What does a binder need when the patch it must cover carries positive and negative charges side by side, with only a little greasy surface between them? Any charged side chain that finds a partner here is also close to something that could repel it, and a purely greasy loop leaves the charges unanswered. That is the problem posed by this galectin from the scallop *Mizuhopecten yessoensis*, a member of a family known for binding sugars. The binder is a nanobody, which meets its target mainly through three variable loops, CDR1 to CDR3.

Everything below is computed: a structure prediction model supplies the poses, and its interface score, not a laboratory assay, settles each outcome.

Target sequence: MPIPGDMTAGRIVTISGTPRTGCKRFTINLECVKTAIKDIAFHIDVRMQRLGHSHQVIRNSCIRGRWGDEEKHVPYFPFQANASFDITILSEHDMFKVAVNNQHFTEFYHRMLKLDRINVINISGDVQLTKISFQ

Starting nanobody: QVQLQESGGGLVQAGGSLRLSCAASGTSLRDYIPGWYRQAPGKEREFVATINAEGDTLYADSVKGRFTISRDNAKNTVYLQMNSLKPEDTAVYYCAVRPPSSSRLRYWGQGTQVTVSS

Structure prediction before any mutation:
Amino acid sequence: MPIPGDMTAGRIVTISGTPRTGCKRFTINLECVKTAIKDIAFHIDVRMQRLGHSHQVIRNSCIRGRWGDEEKHVPYFPFQANASFDITILSEHDMFKVAVNNQHFTEFYHRMLKLDRINVINISGDVQLTKISFQ
Amino acid sequence: QVQLQESGGGLVQAGGSLRLSCAASGTSLRDYIPGWYRQAPGKEREFVATINAEGDTLYADSVKGRFTISRDNAKNTVYLQMNSLKPEDTAVYYCAVRPPSSSRLRYWGQGTQVTVSS
């Protein structure tokens, strides 16, 4: 899905949805998509509970086919199957700030510095989307 | 051990210019994304500028058009050219670096004071 006006500083994307019953995983990618070349500037990988593992929200990037360092620390886990959520991603000059349900969640310093190339949002996994909005 | 040393701060009249330097030792700045940050008395630290190995730059809105970040790989040094300085630019300026694959700032310098008088 195209991002109108790209992810330059001051831009906001809000994603509203609900993880379905039995959801194990969903992902949100902010991508740089040109003709045949795709980079993932900001990857958010929400992993619901697994046997032997707690819930995780893993952040990363994939630039020129190379994944960066995973960032796993979260202050809390805000997602629950069958409970609606609002994820807000604010692009600031040096980072993305992420809020969930209007509460600050995490920060991600830009690894892709050409913010005007971040032009696609891609959401995958076992989630029902109700709204994607851009400001 | 990586060490960052800022220099070039001082007292300058409004409208003047200063050039800050951040010299790195213990590593090559090619392996890092350096940036400049500043903190005025009683305020939180704020982002000023950053530059990657490809020469891409980002600036805070408050400095865009007046400040220029650059790097000299031969001297292992990052610069901040500050033009058209305003009293609001008064702060301690810090150099910090992070690996390009990480969003966590790894090393910080000790800071250099910039004071802009009217």
């Amino acid at each position: 899905m195209p991002i109108p006006g790209d992810m330059t500083a001051g831009r906001i994307v809000t994603i509203s949805g609900t993880p379905r019953t039995g959801c194990k995983r969903f992902t949100i990618n902010l991508e740089c998509v040109k003709t045949a070349i795709k980079d993932i500037a900001f990857h958010i990988d929400v992993r619901m509970q697994r046997l032997g593992h707690s819930h995780q929200v893993i952040r990363n990037s994939c630039i020129r086919g190379r994944w960066g360092d995973e960032e796993k620390h979260v202050p809390y886990f805000p997602f629950q199957a069958n409970a609606s959520f609002d994820i807000t991603i604010l692009s600031e000059h040096d980072m993305f700030k992420v809020a969930v349900n209007n509460q600050h969640f995490t920060e991600f310093y830009h690894r892709m510095l050409k913010l005007d190339r971040i032009n696609v949002i891609n959401i995958s996994g076992d989630v029902q989307l109700t709204k994607i909005s851009f400001q | 051990q990586v060490q960052l040393q800022e220099s070039g701060g001082g007292l300058v009249q409004a409208g003047g210019s200063l050039r800050l330097s951040c010299a790195a030792s213990g590593t090559s700045l090619r392996d890092y994304i350096p940036g400049w940050y500043r903190q005025a008395p009683g305020k939180e630290r704020e982002f000023v500028a950053t530059i990657n190995a490809e020469g891409d730059t980002l600036y805070a809105d408050s400095v865009k058009g007046r400040f220029t970040i650059s790097r000299d790989n031969a001297k292992n040094t990052v610069y901040l050219q500050m033009n058209s300085l305003k009293p609001e630019d008064t702060a301690v300026y810090y150099c910090a670096v992070r690996p390009p694959s990480s969003s966590r700032l790894r090393y910080w310098g000790q800071g250099t004071q910039v004071t802009v008088s009217s």

Residues are numbered sequentially along each chain as shown. On the target, the positive charges at this site include R59, R64, R111 and K114, and the negative ones D69, E71, D94 and E107. Y109 adds an aromatic ring, while L113 and L115 supply the grease. Every swap is made in the nanobody, and each variant is compared with the best design so far, called the baseline.

## D56I

In which direction does D56I, a swap in the middle of CDR2, push predicted binding?

Upward, and by a large margin in the model. I56 is kept and becomes part of the baseline. The starting design has no pose the model trusts, so the role of D56 there can't be read. With I56 the complex settles, and the new side chain rests against the target's L113 and K114. One plausible reason is that a greasy side chain suits L113, though there are no reliable earlier contacts to compare.

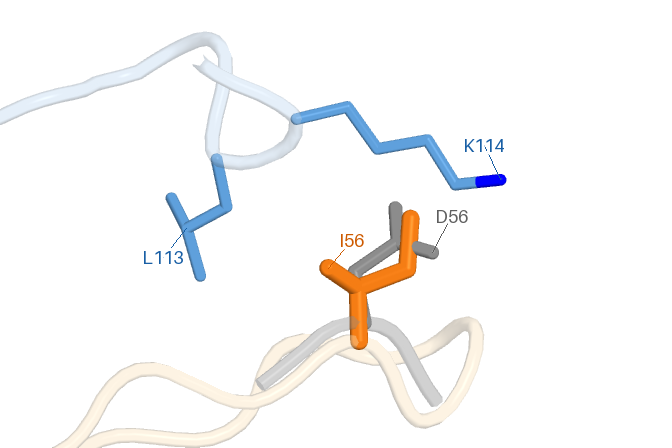
D56I, with the old side chain in gray, the new one in orange and the target's L113 and K114 in blue. These views use one predicted model apiece and draw its polar contacts as dashes; a bond that most other predictions lack is treated as absent in the text.

## R104Y

Would you let me know whether R104Y, in CDR3, tends to improve or spoil predicted binding to the target?

It tends to spoil it, the model suggests, so the baseline keeps R104. There, the arginine lies against the target's E71 and forms a salt bridge with it. Y104 loses E71 altogether and only grazes Y109, and the neighboring S103 also gives up its packing on E71. The likely cost is the lost hold on E71, since tyrosine has no positive charge to offer an acid.

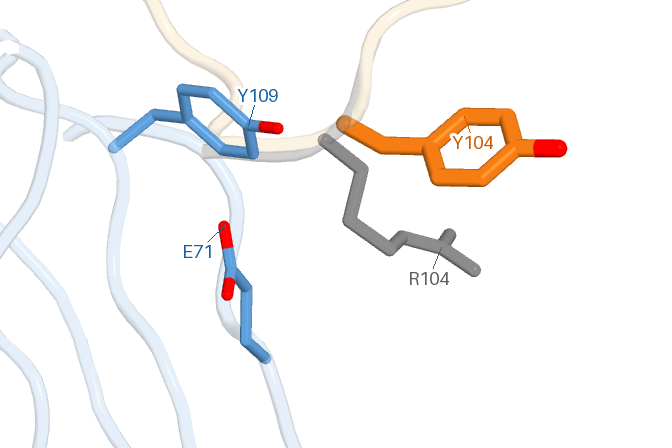
R104Y beside the target's E71 and Y109.

## S103G

What happens to predicted binding if we go with S103G, one position earlier in CDR3?

It gets much weaker by the model's estimate, and S103 stays in the baseline. This serine is busy: its side chain hydrogen-bonds to the target's R111 and to the backbone of Y109, its own backbone hydrogen-bonds to E71, and it packs against E71, F108 and Y109. G103 keeps only the backbone hydrogen bond to E71. Y37 also lets go of Y109, and R104 loses its packing and salt bridge with E71. Glycine has no side chain to replace the serine's bonds, which probably accounts for part of the drop.

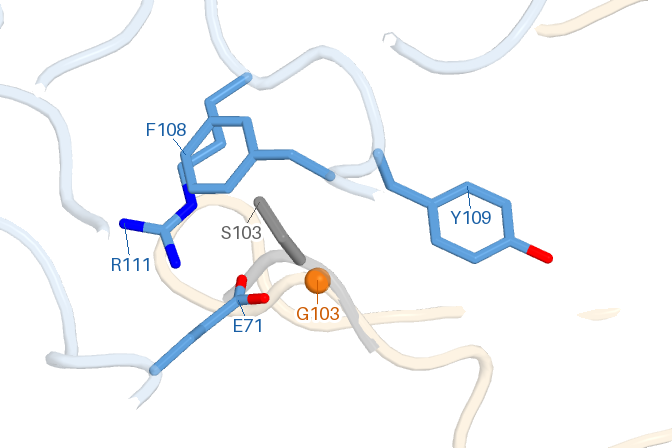
S103G beside the target's E71, F108, Y109 and R111.

## N52W with S103E

Does the variant that joins N52W in CDR2 to S103E in CDR3 represent an improvement in predicted binding?

No, a large regression in the model, and the baseline is unchanged. N52 packs on the target's L113 there, and S103 holds E71, Y109 and R111 as before. With both swaps the model no longer commits to a pose, so no new contacts can be described. Glutamate would bring a negative charge close to E71, which may be part of the trouble, but the two swaps arrive together and neither can be blamed alone.

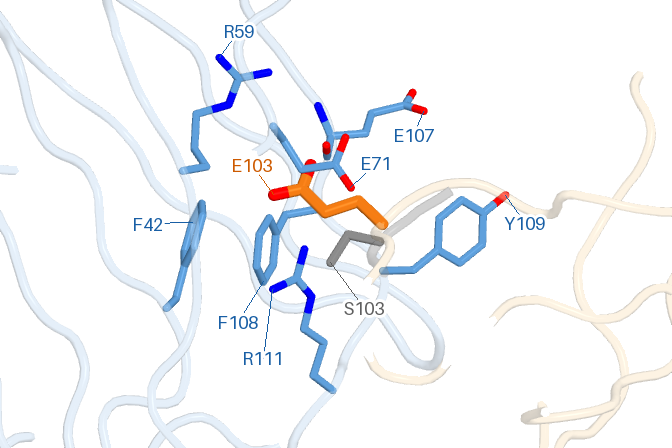
S103E laid onto the earlier design's pose, near the target's E71, Y109 and R111.

## R106F

Tell me what R106F, toward the end of CDR3, does to predicted affinity for the target.

It lowers it, according to the model, and R106 remains in the baseline. The arginine itself does little, just brushing the target's D69, and F106 finds no lasting contact. The larger changes are next door: Y37 comes off Y109, while S103 and R104 stop packing on E71, with only a new hydrogen bond from S103 to E71 in return. The loss seems to come through these neighbors more than through position 106 itself.

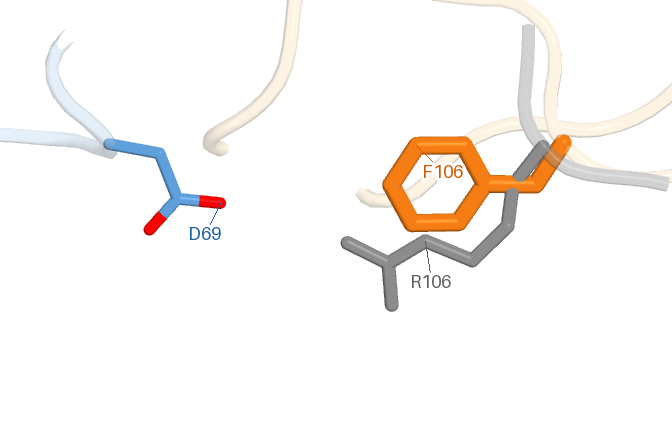
R106F beside the target's D69.

## E54F

Is E54F, in CDR2, predicted to strengthen or weaken binding to the target?

Predicted to weaken it, and by a lot, so E54 stays. In the baseline, E54 makes a salt bridge with the target's R64. With F54 the model can't place the complex reliably, and that bridge is gone from view. Phenylalanine carries no negative charge to answer R64, which is a reasonable explanation for the fall.

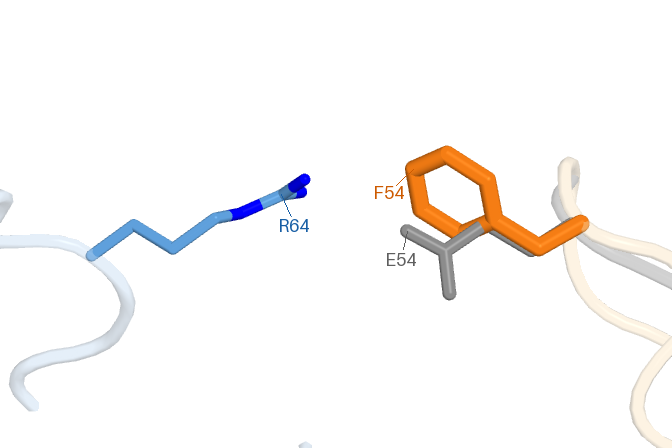
E54F beside the target's R64.

## R106N

In which direction does R106N push predicted binding, now that a small polar side chain is tried at this CDR3 position?

Downward in the model, so the baseline again keeps R106. The contacts shift just as they did with phenylalanine. The light touch on the target's D69 disappears, Y37 leaves Y109, and S103 and R104 no longer pack on E71, although S103 gains a hydrogen bond to E71. Two very different side chains give the same pattern, which suggests that, in this baseline, losing the arginine matters more than what replaces it.

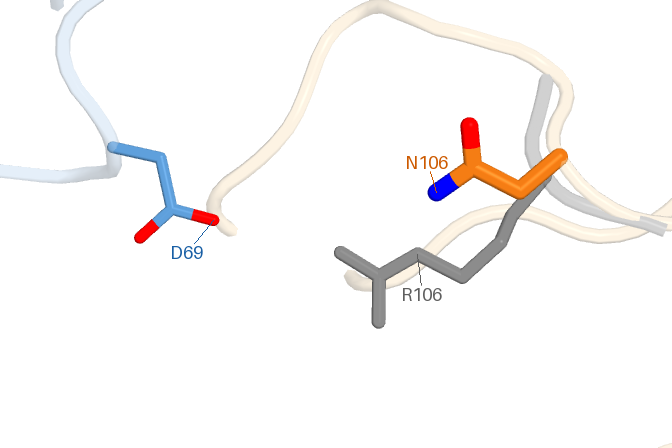
R106N beside the target's D69.

## E54W

Could you say whether E54W, a larger aromatic at the same CDR2 position, tends to improve or spoil predicted binding?

It tends to spoil it, and the modelled drop is large; E54 is retained. The salt bridge between E54 and the target's R64 is once more what the baseline stands to lose, and with W54 the complex has no dependable pose. Like phenylalanine, tryptophan is uncharged, so the same inference holds: this spot appears to need an acid facing R64, and extra ring surface doesn't make up for it.

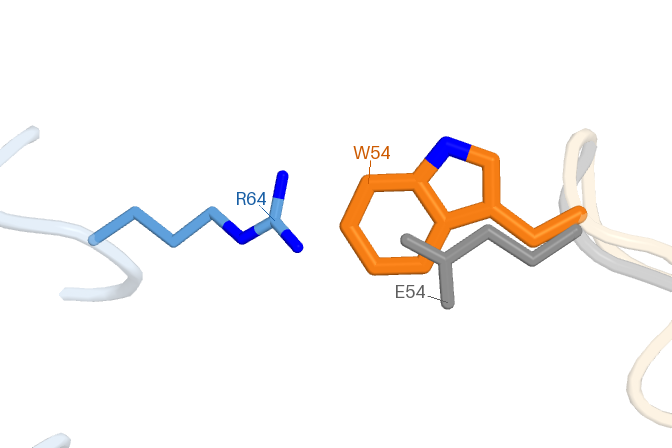
E54W beside the target's R64.

## Y59N with S102R and R104Y

What happens to predicted binding if we go with three swaps at once, Y59N in CDR2 plus S102R and R104Y in CDR3?

It gets far weaker in the model, and none of the three is carried forward. In the baseline, Y59 only skims the target's H93, and S102 lightly touches D69, E71 and R111. R104 does the heavier work, packing on E71 and pairing with its charge. The triple variant has no trustworthy pose. R104Y alone costs less than this, so the other two swaps, or the combination, presumably add to the damage, but nothing here separates them.

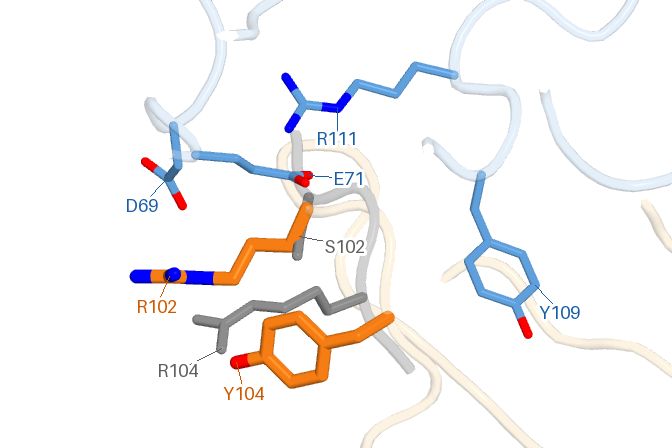
S102R and R104Y near the target's D69, E71, Y109 and R111.

## L58I

Does the L58I variant, a change of shape between two greasy side chains at the end of CDR2, represent an improvement in predicted binding?

Yes, a clear improvement in the model, and I58 joins the baseline. L58 packs on the target's L113 and L115; I58 keeps L113, and trades L115 for H93. Both side chains are greasy and equal in size, so the difference may lie in isoleucine's branching closer to the backbone. The contacts alone, one exchanged for another, don't settle the matter.

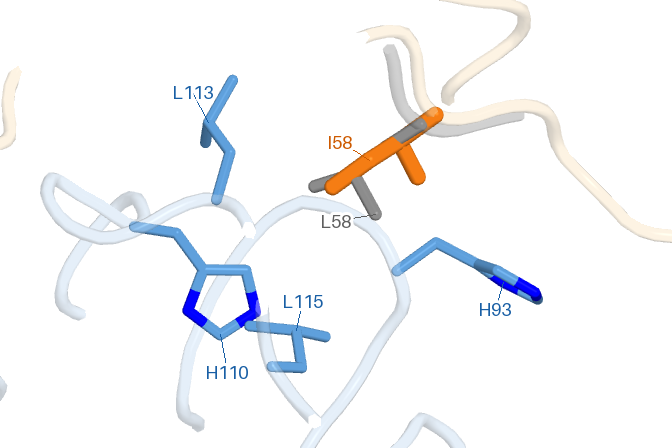
L58I beside the target's H93, H110, L113 and L115.

## S103Y

Tell me what S103Y, a much larger side chain in the middle of CDR3, does to predicted affinity for the target.

It lowers it sharply, the model says, and S103 stays. The serine still bonds to the target's E71, Y109 and R111 and packs against E71, F108 and Y109. With Y103, the model offers no pose firm enough to read. Tyrosine is far bulkier than serine, and a position with this many close neighbors probably has no room for it.

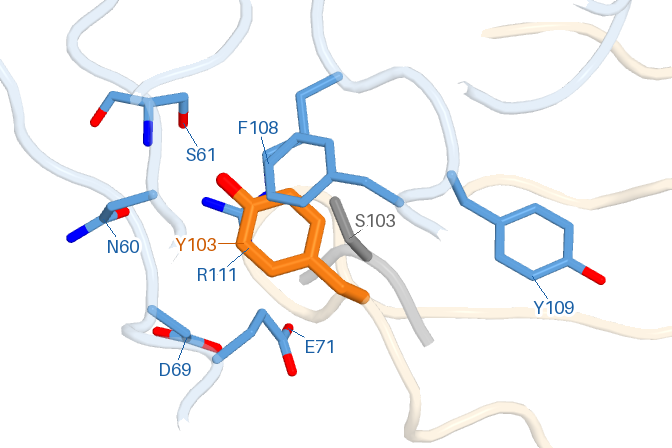
S103Y laid onto the earlier design's pose, near the target's E71, F108, Y109 and R111.

## S102Y

Is S102Y, next door in CDR3, predicted to strengthen or weaken binding to the target?

Predicted to weaken it, so the baseline keeps S102. The serine makes only faint contact with the target's D69, E71 and R111. Y102 actually gains something, packing firmly on D69, but R104 no longer packs on E71. The bulk of the tyrosine may shift the loop enough to disturb its more useful neighbor.

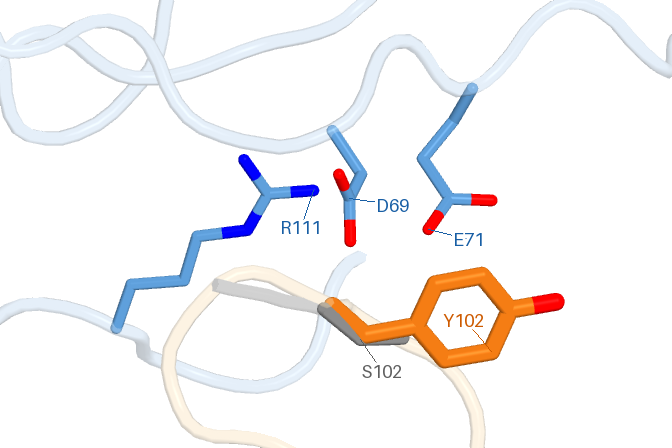
S102Y beside the target's D69, E71 and R111.

## I56D with P100A and R106F

In which direction does the combination of I56D in CDR2 with P100A and R106F in CDR3 push predicted binding?

Upward, plainly, in the model. All three swaps are kept, so the baseline now has D56, A100 and F106. I56 packs on the target's K114; D56 does too, and adds a salt bridge with it. A100 touches R111 as faintly as P100 did. F106 now packs on Y109, where R106 had no steady contact.

Elsewhere, I33 reaches R111, Y37 hydrogen-bonds to D94 and T50 packs on L113. In exchange, D61 leaves H93, S103 stops packing on E71 and L105 comes away from Y109. An acid facing K114 makes good chemical sense, but the swaps come as a set, and none can claim the gain.

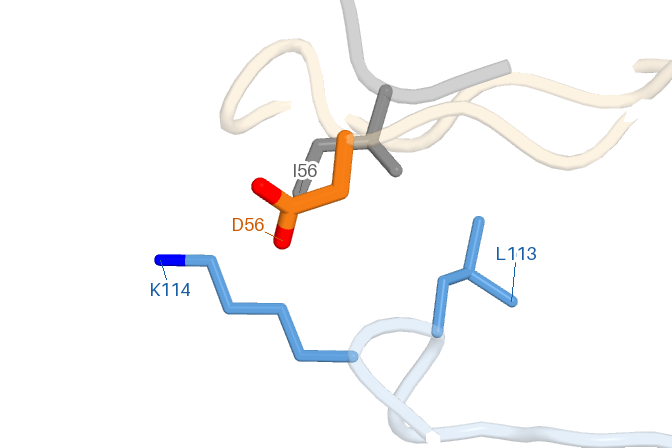
I56D beside the target's L113 and K114.

## L105K

Would you tell me whether L105K, in CDR3, tends to improve or spoil predicted binding to the target?

It tends to spoil it in the model, and L105 stays. Neither the leucine nor the lysine has a steady contact with the target, and no other contact is seen to change. The contacts simply don't explain this result.

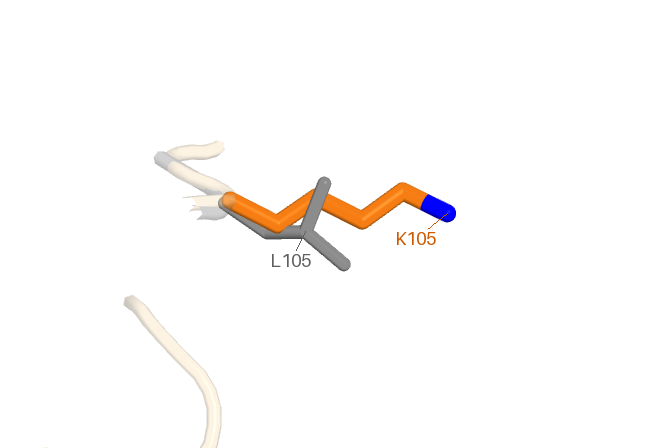
L105K, with no target residue close enough to be drawn.

## D56W with I58T and R98A

What happens to predicted binding if we go with D56W and I58T in CDR2 together with R98A at the start of CDR3?

It becomes much weaker in the model, and the baseline keeps all three of its residues. There, D56 packs on the target's K114 and bridges to its charge, I58 packs on H93, L113 and L115, and R98 packs on Y109 while its side chain hydrogen-bonds to the backbone of H110. The variant has no pose worth reading. Each swap removes a chemical feature in use, be it charge, grease or reach, but their shares of the loss can't be told apart.

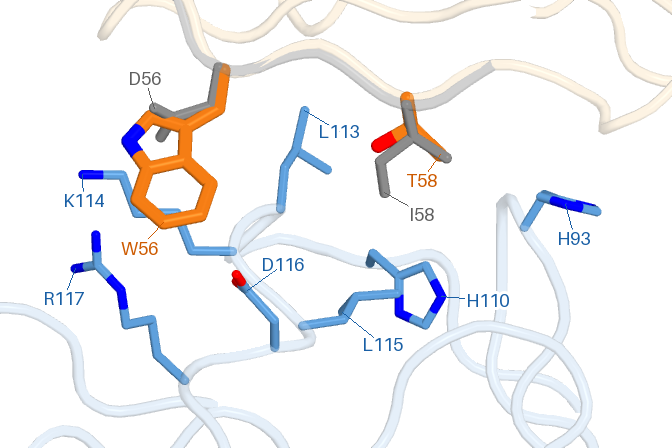
I58T and D56W laid onto the earlier design's pose, near the target's H93, L113, K114 and L115.

## P34L with S102A

Does the variant pairing P34L in CDR1 with S102A in CDR3 represent an improvement in predicted binding?

Yes, a plain improvement by the model's reckoning, and L34 and A102 enter the baseline. Position 34 has no steady contact with the target before or after. S102 only brushes the target's D69, E71 and R111, whereas A102 packs on D69, and S103 now packs on R111 as well. Alanine's small size may let the loop sit closer, but L34 could also contribute, and the pair is never split.

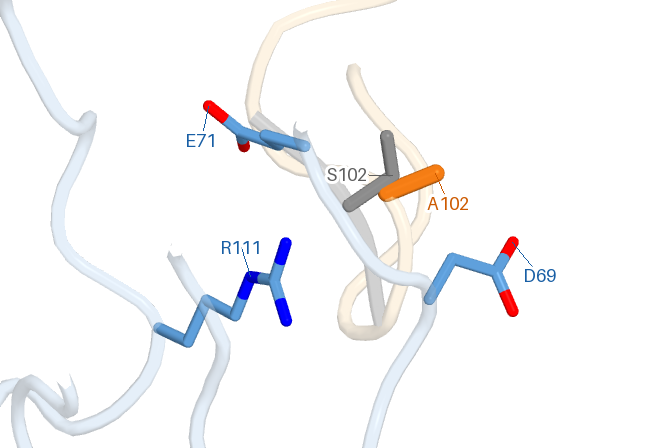
S102A beside the target's D69, E71 and R111.

## R104Y on the newer baseline

Tell me what R104Y does to predicted affinity for the target now that the surrounding residues have changed.

It leaves it about the same in the model, so the swap isn't adopted. That is surprising from the contacts. R104 packs on the target's E71, forms salt bridges with E71 and E107, and hydrogen-bonds to T106 and the backbone of E107. Y104 keeps only the packing on E71, while R98 loses Y109 and S103 loses its hydrogen bond to E71. One possible offset is that R104 also sits near R59, a like charge that tyrosine doesn't repel.

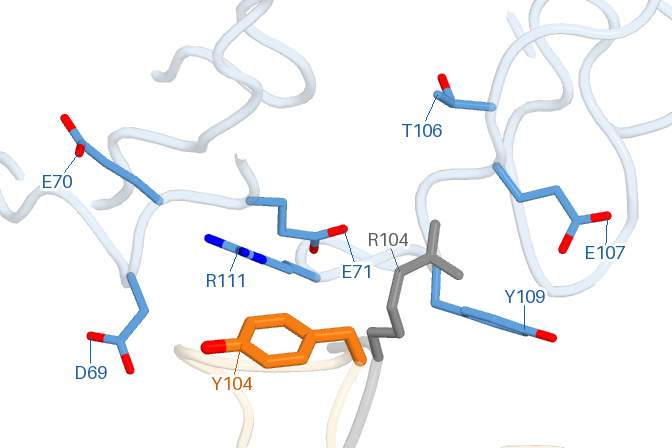
R104Y beside the target's E71, T106, E107 and Y109.

## S103G on the newer baseline

Is S103G predicted to strengthen or weaken binding to the target in this setting?

Neither; predicted binding stays about the same, and S103 remains. The serine hydrogen-bonds to the target's E71, R111 and the backbone of Y109, and packs on Y109 and R111. G103 merely grazes those three residues, and R98 gives up its packing on Y109. On paper that's a real loss, and the contacts don't show what compensates for it. Perhaps the rest of this interface now leans less on the serine.

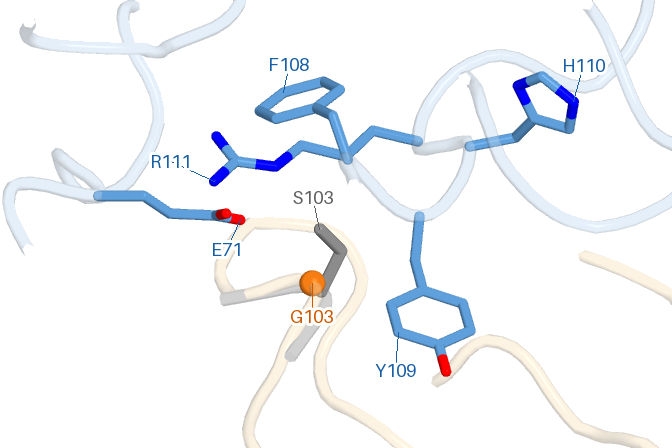
S103G beside the target's E71, Y109, H110 and R111.

## The best design

Which design comes out on top? The one that gained P34L and S102A. It differs from the starting nanobody by P34L, L58I, P100A, S102A and R106F; position 56 is back to its original aspartate. The model ranks it far above the start and is confident of its pose.

Final nanobody: QVQLQESGGGLVQAGGSLRLSCAASGTSLRDYILGWYRQAPGKEREFVATINAEGDTIYADSVKGRFTISRDNAKNTVYLQMNSLKPEDTAVYYCAVRPASASRLFYWGQGTQVTVSS

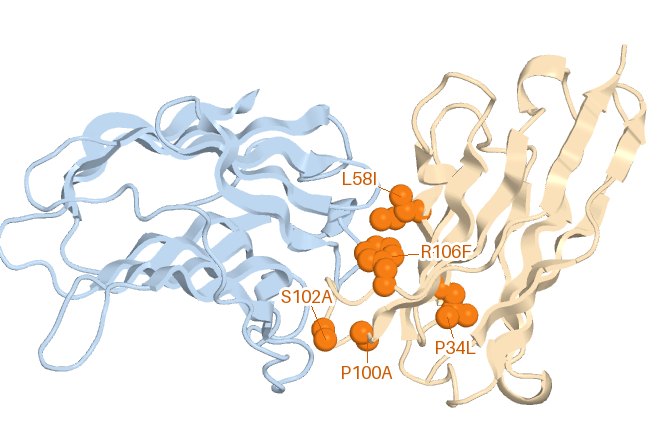
The whole final complex, with the target in pale blue, the binder in pale orange and the side chains that differ from the start as orange spheres.

## What this target wants

So what do the predictions favor in a binder for this site? First, charges that meet their opposites. An acid at 54 to face R64 is the clearest case, since both uncharged aromatics tried there fail badly. D56 pairs with K114 in the best design, though isoleucine also served well in an earlier one. R104 answers E71 and E107, yet its value depends on context: tyrosine hurts early and is neutral later.

Second, a modest greasy contact from CDR2. Isoleucine at 58 is favored over leucine, and packs on H93, L113 and L115; T50 and N52 also lie against L113. At the edge of this patch, F47 packs on H93 and D94.

Third, a slim tip on CDR3. Position 103 favors serine, with glycine tolerated only in the later design, and tyrosine there is strongly disfavored. At 102, tyrosine does worse than serine, while alanine appears in a winning pair. R98 looks useful against Y109 and H110, but its loss was tested only alongside other swaps.

What should be avoided? Uncharged rings at 54, bulk at 102 or 103, and lysine at 105, even though the contacts give no reason for that one. Phenylalanine at 106 calls for care: it packs on Y109 in the best design, but did worse when introduced alone earlier. The separate contributions of P34L and P100A remain unknown.